The binder covers a patch of helices and loops on a Streptomyces acyl carrier protein, where acidic and basic side chains lie among hydrophobic ones. It is an antibody Fv, made of heavy and light variable domains. None of these binders has been made or tested, so all structures and binding effects are predictions.

Target sequence: MNAAEVVNTLLVQRFGVAPADITHETPLRTLRLDSLALEELRVLIEERLDIDLDEVSLTPRNTVGQLVTAVDGNVPA

Starting binder: VH: EVQLVQSGAEVKKPGESLKISCKGSGYTFTYYRIGWVRQMPGKGLEWMGIISPRLSLTRYSPSFQGQVTISADKSITTAYLQWSSLKASDTAMYYCARFANLMKESGQQLWGQGTLVTVSS VL: DIVMTQTPLSSPVTLGQPASISCRSSQSLEDEKGNIYLSWLQQRPGQPPRLLIYEGSNRASGVPDRFSGSGAGTDFTLKISRVEAEDVGVYYCMQDLEGTYTFGGGTKVEIK

Structure prediction before any mutation:
Amino acid sequence: MNAAEVVNTLLVQRFGVAPADITHETPLRTLRLDSLALEELRVLIEERLDIDLDEVSLTPRNTVGQLVTAVDGNVPA
Amino acid sequence: EVQLVQSGAEVKKPGESLKISCKGSGYTFTYYRIGWVRQMPGKGLEWMGIISPRLSLTRYSPSFQGQVTISADKSITTAYLQWSSLKASDTAMYYCARFANLMKESGQQLWGQGTLVTVSS
Amino acid sequence: DIVMTQTPLSSPVTLGQPASISCRSSQSLEDEKGNIYLSWLQQRPGQPPRLLIYEGSNRASGVPDRFSGSGAGTDFTLKISRVEAEDVGVYYCMQDLEGTYTFGGGTKVEIK
């Protein structure tokens, strides 16, 4: 799965986000993702894609699109 | 029935360690967070910290960072609050509370009955 | 860190009369979609806190309709339309924005 598919799948399946609420422009906090939930999401993404996101600076004020872009930038080519 | 049951009252001396517990039942433990709240005698509520049990991820209030340890054992659906060395100023009522982790479950906040901790010489 | 300022500190009320409790936050508790990260708790004497209102205005299960929450942004209000003897206790606002939580200082409602 690519970065967008993994993020979308985790938001829906693990965090109970309705698929219709997920757009590129959607701020993560409006999906009820606070800093603790975002940390949990980060760990789950790292496990699924076998990547390291420790240097990525993300907060709940960032959008879903920004998260996907950050994840994609850390997936080996 | 959904409930949080805390361990019993404690009477301790300064310098002793203590670990109190909060057992959740009647729901899927890893779907919710457990927070700990202090209420000093005659005072208001103070947020101490929270744990997401799935990955044991914690957040502490700045006032309590380094003062206590919050942990969970998801195999027995129990969260813990722990001191390595109690002070007389730790005398208080301690509540655990279940908080929603999901957008649609904010109304499912639930509180334990409290654990009175008395620390006196 | 979000500071929650609650007024009044004490609200003595005649039975059957209304009570109004104010909570002000140091930053907005409302997001771009209008979600509100403000709850009201009730703590009766000798009891643990219980959830009264969540998301600014929704009553928790079993909460009588004489309790109502309102507000937006940084200013929130809990109203009790007709105070009853069982409403005696301390009321707290609580924010749950951004993974840290804070409470207002509490408002004691008592019968005069």

Binder residues carry H: or L: for the heavy or light chain, and target residues have no prefix. Numbering is sequential along each chain. Each variant is built on the baseline, the best design so far, and compared with it.

## Variant 1

What does L:E98→L do in CDR-L3?

Result: It is predicted to be damaging. L:E98 forms salt bridges with R29 and R61, and its backbone hydrogen-bonds to S35. The variant cannot be placed reliably on the target, but leucine's inability to pair with those arginines is a plausible cause.

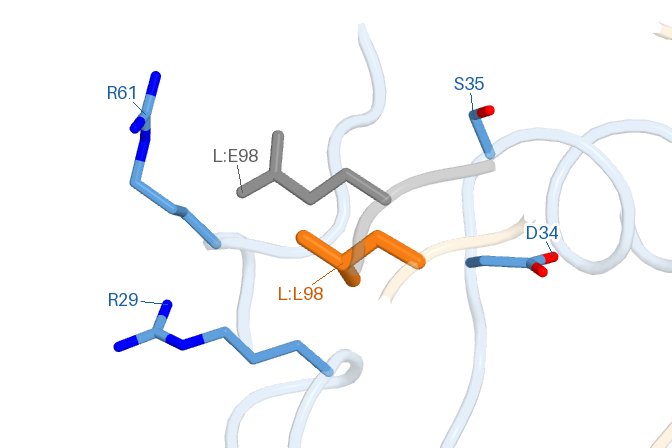
L:E98→L near R29, D34, S35 and R61, with the old side chain gray, the new one orange and target residues blue. Throughout, dashed lines are the polar contacts of just the one model drawn; the discussion ignores those that don't recur across predictions.

## Variant 2

What happens when H:T58→V in CDR-H2 accompanies L:E98→Y?

Result: The modelled interaction gets weaker, and its geometry is uncertain. H:T58 only grazes L36, while tyrosine, like leucine, removes the charge at L:98. That loss may explain both outcomes, although the valine's share is unknown.

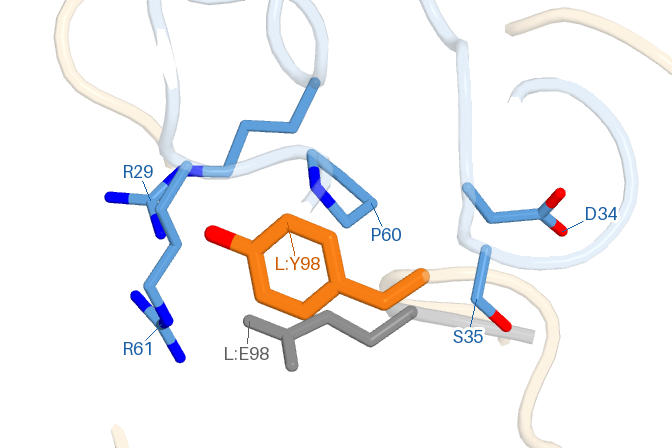
L:E98→Y, overlaid on the baseline pose near R29, D34, S35 and R61.

## Variant 3

How do H:L57→Y in CDR-H2 and L:Y37→F in CDR-L1 fare?

Result: The pair is predicted to be damaging. H:L57 rests against E39 and E40, while L:Y37 lies against R32 and hydrogen-bonds to the R29 backbone. Phenylalanine lacks the hydroxyl for that bond, but no dependable structure emerges, and either replacement could be responsible.

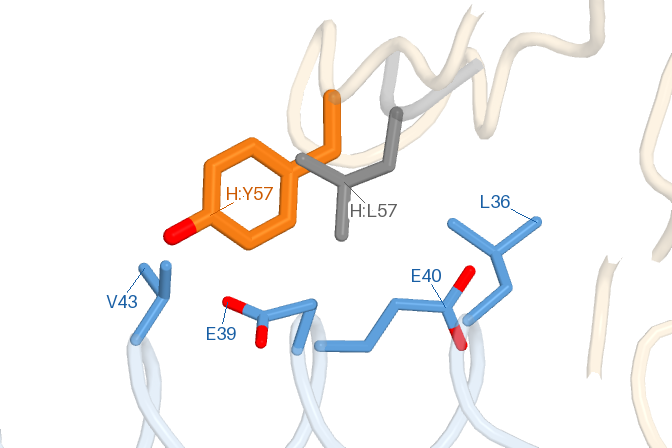
H:L57→Y beside L36, E39, E40 and V43.

## Variant 4

What follows from L:K33→Y and L:I36→E, both in CDR-L1?

Result: The modelled interaction weakens. L:K33 touches T30, and L:I36 has no lasting target contact. Both replacements make the loop more negative, but with the variant's placement uncertain, contacts do not explain the loss.

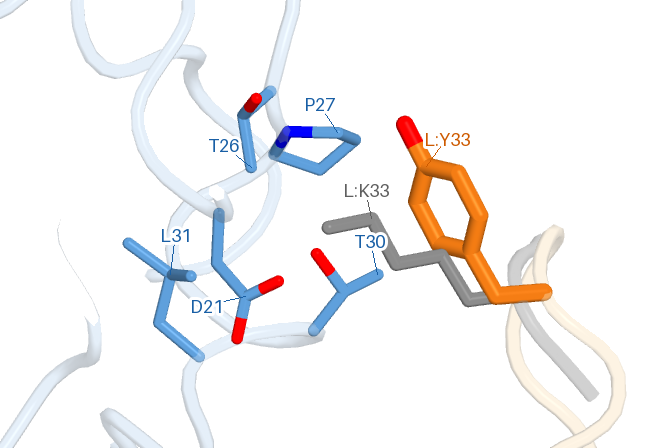
L:K33→Y, overlaid on the baseline pose near T26, P27 and T30.

## Variant 5

What is the effect of H:S52→D in CDR-H2?

Result: It is predicted to be tolerated, with no clear change, and is not kept. A hydrogen bond to E40 gives way to two neighboring negative charges, and the L:E98 backbone loses its bond to S35. New hydrogen bonds, from the H:T30 backbone to R14 and from H:R59 to S35, may compensate.

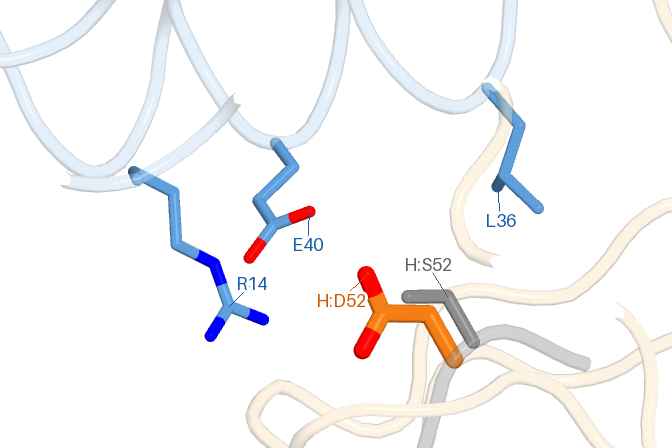
H:S52→D with R14, L36 and E40.

## Variant 6

How does H:R54→Y in CDR-H2 compare?

Result: The modelled interaction gets much stronger, and this becomes the baseline. Arginine pairs with E40 but sits close to the positive R14. Tyrosine instead packs against R14, E40 and L44, probably relieving repulsion while covering hydrophobic surface. The H:T30 backbone also gains a hydrogen bond to R14, and the L:E98 backbone loses one to S35.

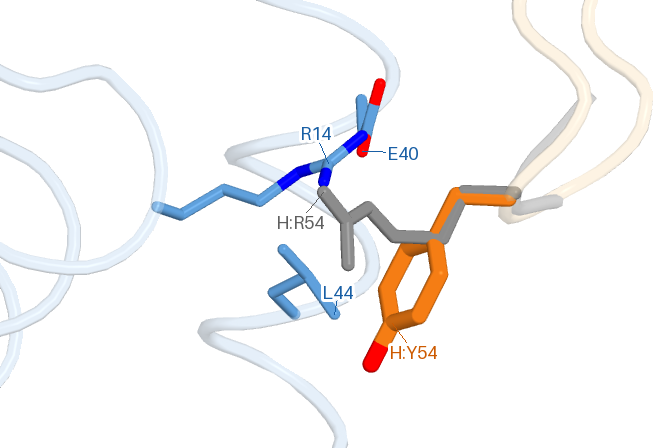
H:R54→Y among R14, E40 and L44.

## Variant 7

What does H:R33→E do in CDR-H1?

Result: It is predicted to be severely damaging. H:R33 forms a salt bridge with D34 and leans on L36. The variant has no trustworthy pose, but reversing the charge would presumably turn attraction to D34 into repulsion.

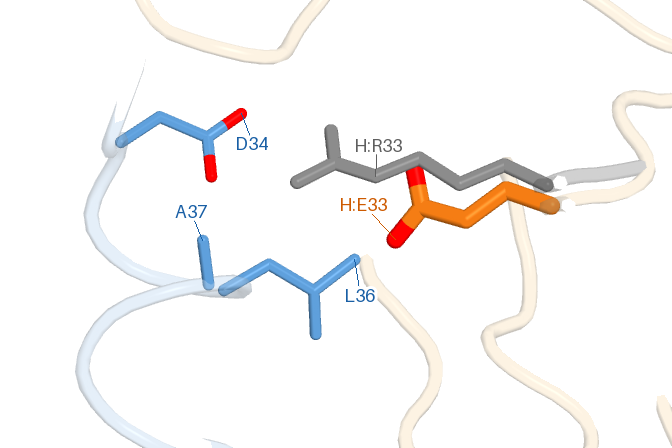
H:R33→E, overlaid on the baseline pose near D34, L36 and A37.

## Variant 8

What comes of H:S106→L in CDR-H3?

Result: The modelled interaction is about unchanged, and the baseline stays. Serine makes no consistent target contact, whereas leucine reaches R32. That extra packing seems to add little by itself.

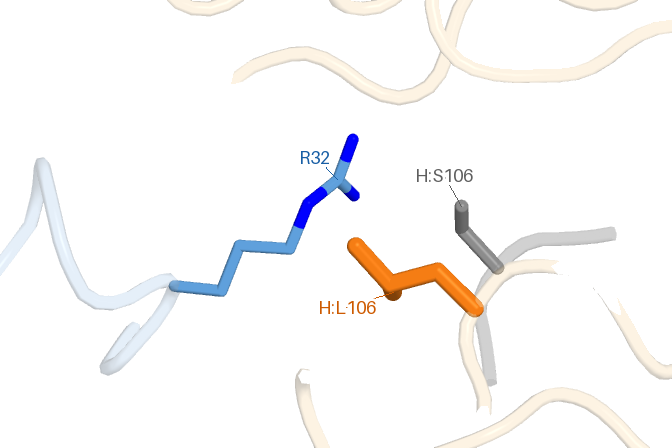
H:S106→L next to R32.

## Variant 9

How does H:R59→F in CDR-H2 fare?

Result: The modelled interaction gets much weaker. Arginine forms a salt bridge with E39, hydrogen-bonds to the side chain and backbone of S35, and packs against L36. Phenylalanine merely brushes L36, suggesting that this site needs arginine's reach and polar tip.

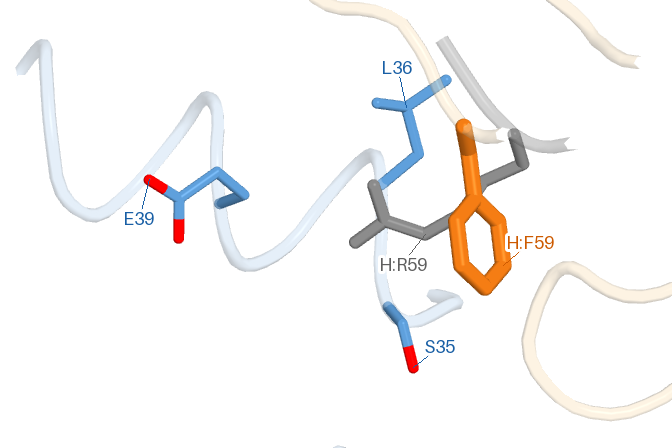
H:R59→F with S35, L36 and E39.

## Variant 10

What happens when H:L57→T joins L:E32→D, L:N35→D and L:Y37→H in CDR-L1?

Result: The set is predicted to be highly damaging. H:T57 keeps leucine's partners, and L:D32 retains the salt bridge to R29. L:D35 trades a hydrogen bond to the T30 backbone for a salt bridge to R32, which L:D31 now also pairs with. However, L:H37 loses tyrosine's hold on R29 and R32, and L:E98 loses its salt bridges. These losses may outweigh the new pairings.

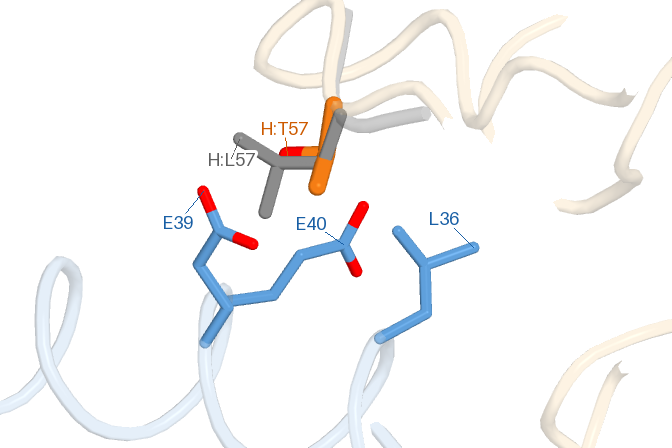
H:L57→T beside L36, E39 and E40.

## Variant 11

What about H:R33→M and H:L55→K, together with L:D31→Q and L:K33→T?

Result: The modelled interaction is far weaker, with no reliable placement. In the baseline, H:L55 of CDR-H2 lies against E40 and V43, and both light-chain residues touch T30. Methionine cannot keep the salt bridge from H:R33 to D34, which is one possible cause among several.

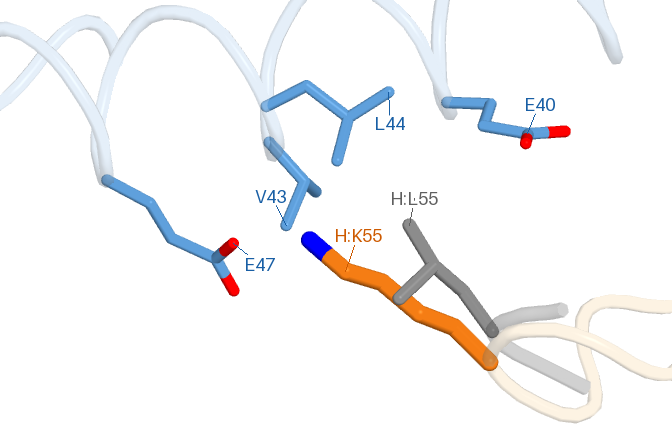
H:L55→K, overlaid on the baseline pose near E40, V43, L44 and E47.

## Variant 12

What does H:L55→Y do on its own?

Result: It is predicted to be strongly damaging. Leucine contacts E40 and V43, whereas tyrosine lies against V43, L44 and E47 and hydrogen-bonds to E47. Meanwhile, H:Y54 loses its packing against R14. The larger ring may therefore gain its contacts at its neighbor's expense.

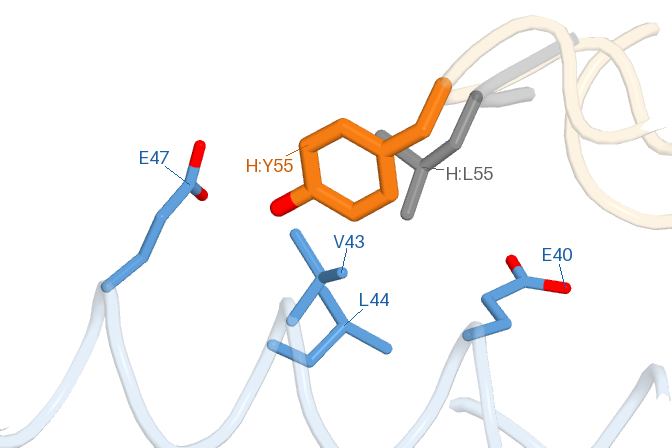
H:L55→Y with E40, V43, L44 and E47.

## Variant 13

How do H:Y31→D in CDR-H1 and H:L102→G in CDR-H3 compare?

Result: The pair is predicted to be advantageous and enters the baseline. Tyrosine hardly reaches R14, but aspartate forms a salt bridge with it. Glycine gives up leucine's packing against F15, which H:N101 now takes over. Both charge pairing and a more flexible loop could help, and their contributions are not separated.

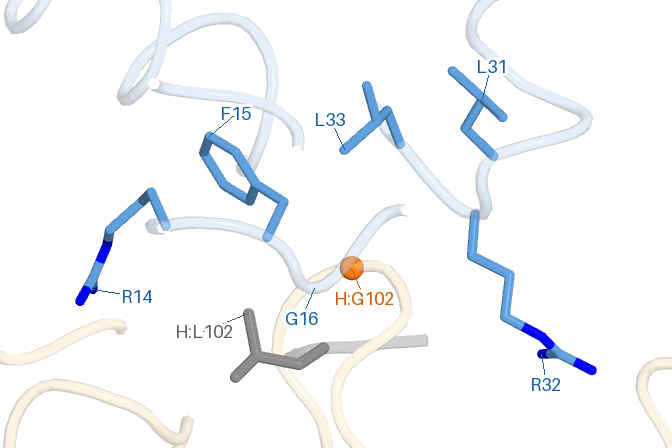
H:L102→G near F15, L31, R32 and L33.

## Variant 14

What follows from combining H:R33→H with H:M103→P in CDR-H3?

Result: The modelled interaction weakens sharply. Histidine still touches L36 but loses the D34 salt bridge. Methionine makes a backbone-to-backbone hydrogen bond with F15 and contacts G16, V17, L31 and R32. Proline, shorter and lacking an amide hydrogen, keeps only G16 and V17. Both replacements plausibly contribute.

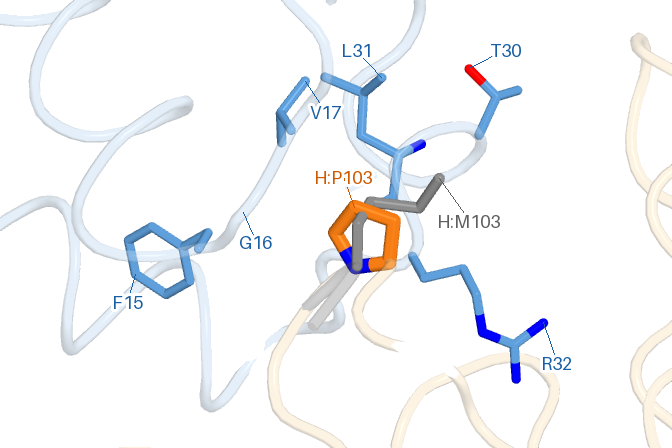
H:M103→P near F15, G16, V17, L31 and R32.

## Variant 15

What do H:T30→L, H:S52→T, H:L55→F and H:N101→H do across the heavy-chain loops?

Result: Together they are predicted to be very damaging. H:52 and H:101 both lose hydrogen bonds to E40, and H:30 loses its backbone bond to R14. H:F55 extends its packing to E47, and H:K104 and H:S106 gain hydrogen bonds, apparently without compensating. Depriving E40 of polar partners may be part of the cost.

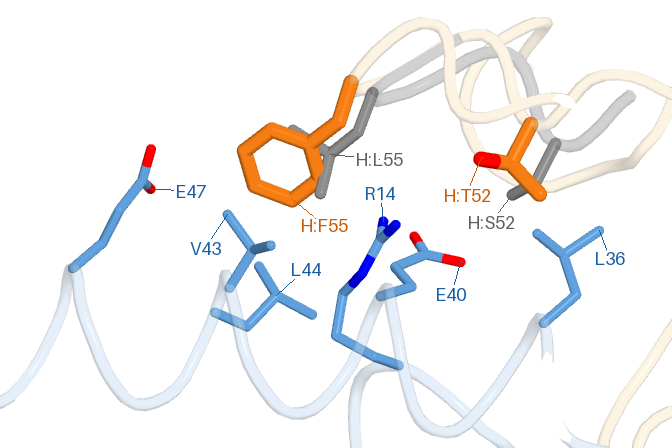
H:L55→F and H:S52→T with L36, E40, V43, L44 and E47.

## Variant 16

What is the effect of H:R33→I alone?

Result: The modelled interaction gets weaker. Isoleucine cannot pair with D34 and scarcely meets L36. Losing arginine's charge and reach thus appears costly even when no opposite charge is introduced.

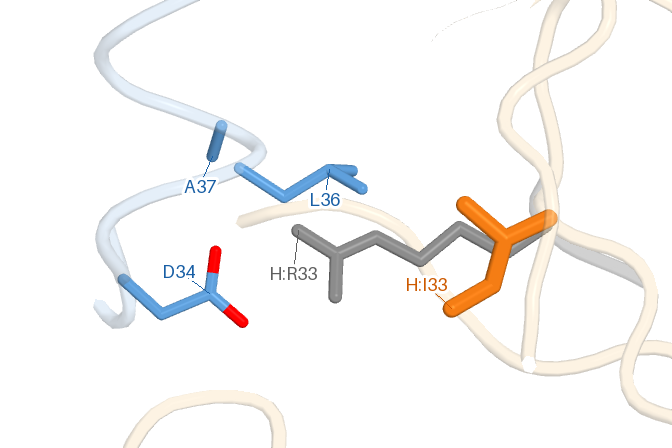
H:R33→I beside D34, L36 and A37.

## Variant 17

How do H:D31→P and L:N35→S fare together?

Result: A much weaker interaction is predicted. Proline removes the salt bridge to R14, and the shorter serine loses asparagine's hydrogen bond to the T30 backbone. H:R59 also loses its bond to the S35 backbone. These polar losses probably add up, though their shares are unknown.

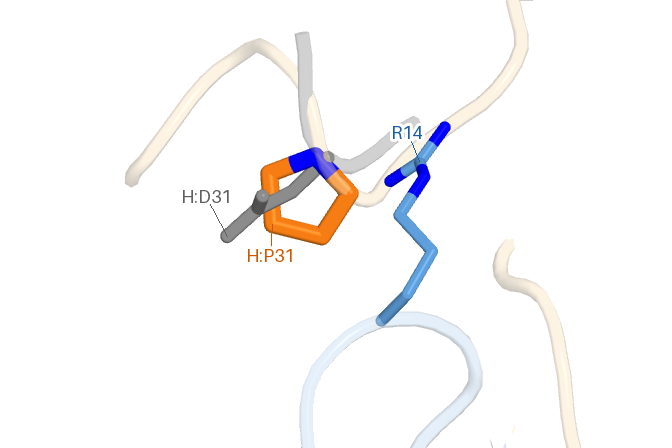
H:D31→P next to R14.

## Variant 18

What happens when H:L57→F and H:S106→L join L:E98→D and L:G99→A in CDR-L3?

Result: The modelled interaction gets stronger, and all four replacements are kept. H:F57 stays against E39 and E40 while exchanging L36 for V43. L:A99 touches L36 in place of glycine's backbone bond to D34, and H:L106 reaches R32.

In this baseline, L:E98 only skims R29 and D34. Aspartate hydrogen-bonds to the side chain and backbone of S35, despite sitting near the negative D34. Since H:S106→L alone is neutral in variant 8, the gain may come from the other replacements or from the combination.

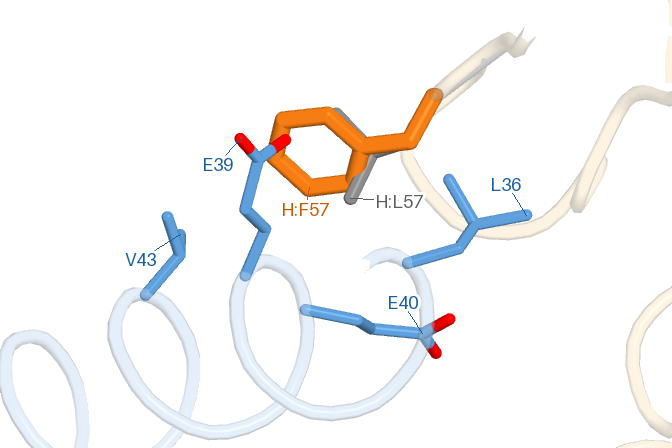
H:L57→F beside L36, E39, E40 and V43.

## What the target wants

Variant 18 is the best design overall, with a predicted interaction much stronger than that of the starting binder. It carries H:Y31→D, H:R54→Y, H:L57→F, H:L102→G, H:S106→L, L:E98→D and L:G99→A, and its interface is modelled with confidence.

Final binder: VH: EVQLVQSGAEVKKPGESLKISCKGSGYTFTDYRIGWVRQMPGKGLEWMGIISPYLSFTRYSPSFQGQVTISADKSITTAYLQWSSLKASDTAMYYCARFANGMKELGQQLWGQGTLVTVSS VL: DIVMTQTPLSSPVTLGQPASISCRSSQSLEDEKGNIYLSWLQQRPGQPPRLLIYEGSNRASGVPDRFSGSGAGTDFTLKISRVEAEDVGVYYCMQDLDATYTFGGGTKVEIK

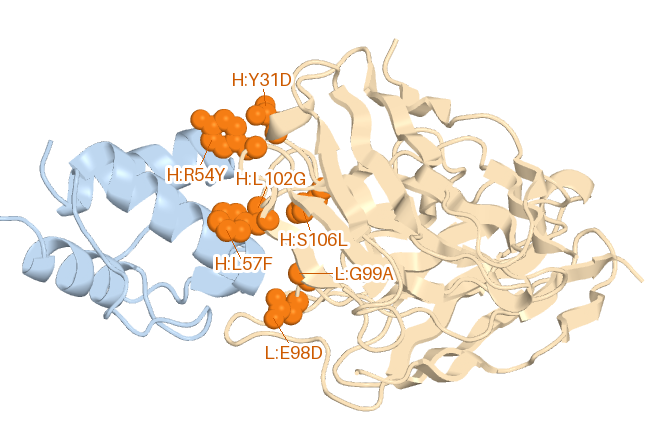
The whole final complex, with the target pale blue, the binder pale orange and side chains that differ from the start as orange spheres.

The predictions favor arginines at H:33 and H:59, which pair with D34 and E39 while lying against L36. Near R14, they prefer tyrosine to arginine at H:54, the only gain traced to a single replacement. They also favor aspartate at H:31 in combination with glycine at H:102.

Along the helix bearing E40, V43 and L44, the favored design has leucine at H:55 and phenylalanine at H:57. H:M103 holds the F15 backbone, L:E32 and L:Y37 engage R29, and L:D96 pairs with R32, although none of these four is varied alone. At L:98, designs with an acidic residue fare better than those with leucine or tyrosine.

The predictions argue against replacing either arginine, putting an aromatic ring at H:55, or stripping several polar contacts at once. Added contacts are no guarantee of stronger modelled binding, especially when a neighbor loses its own.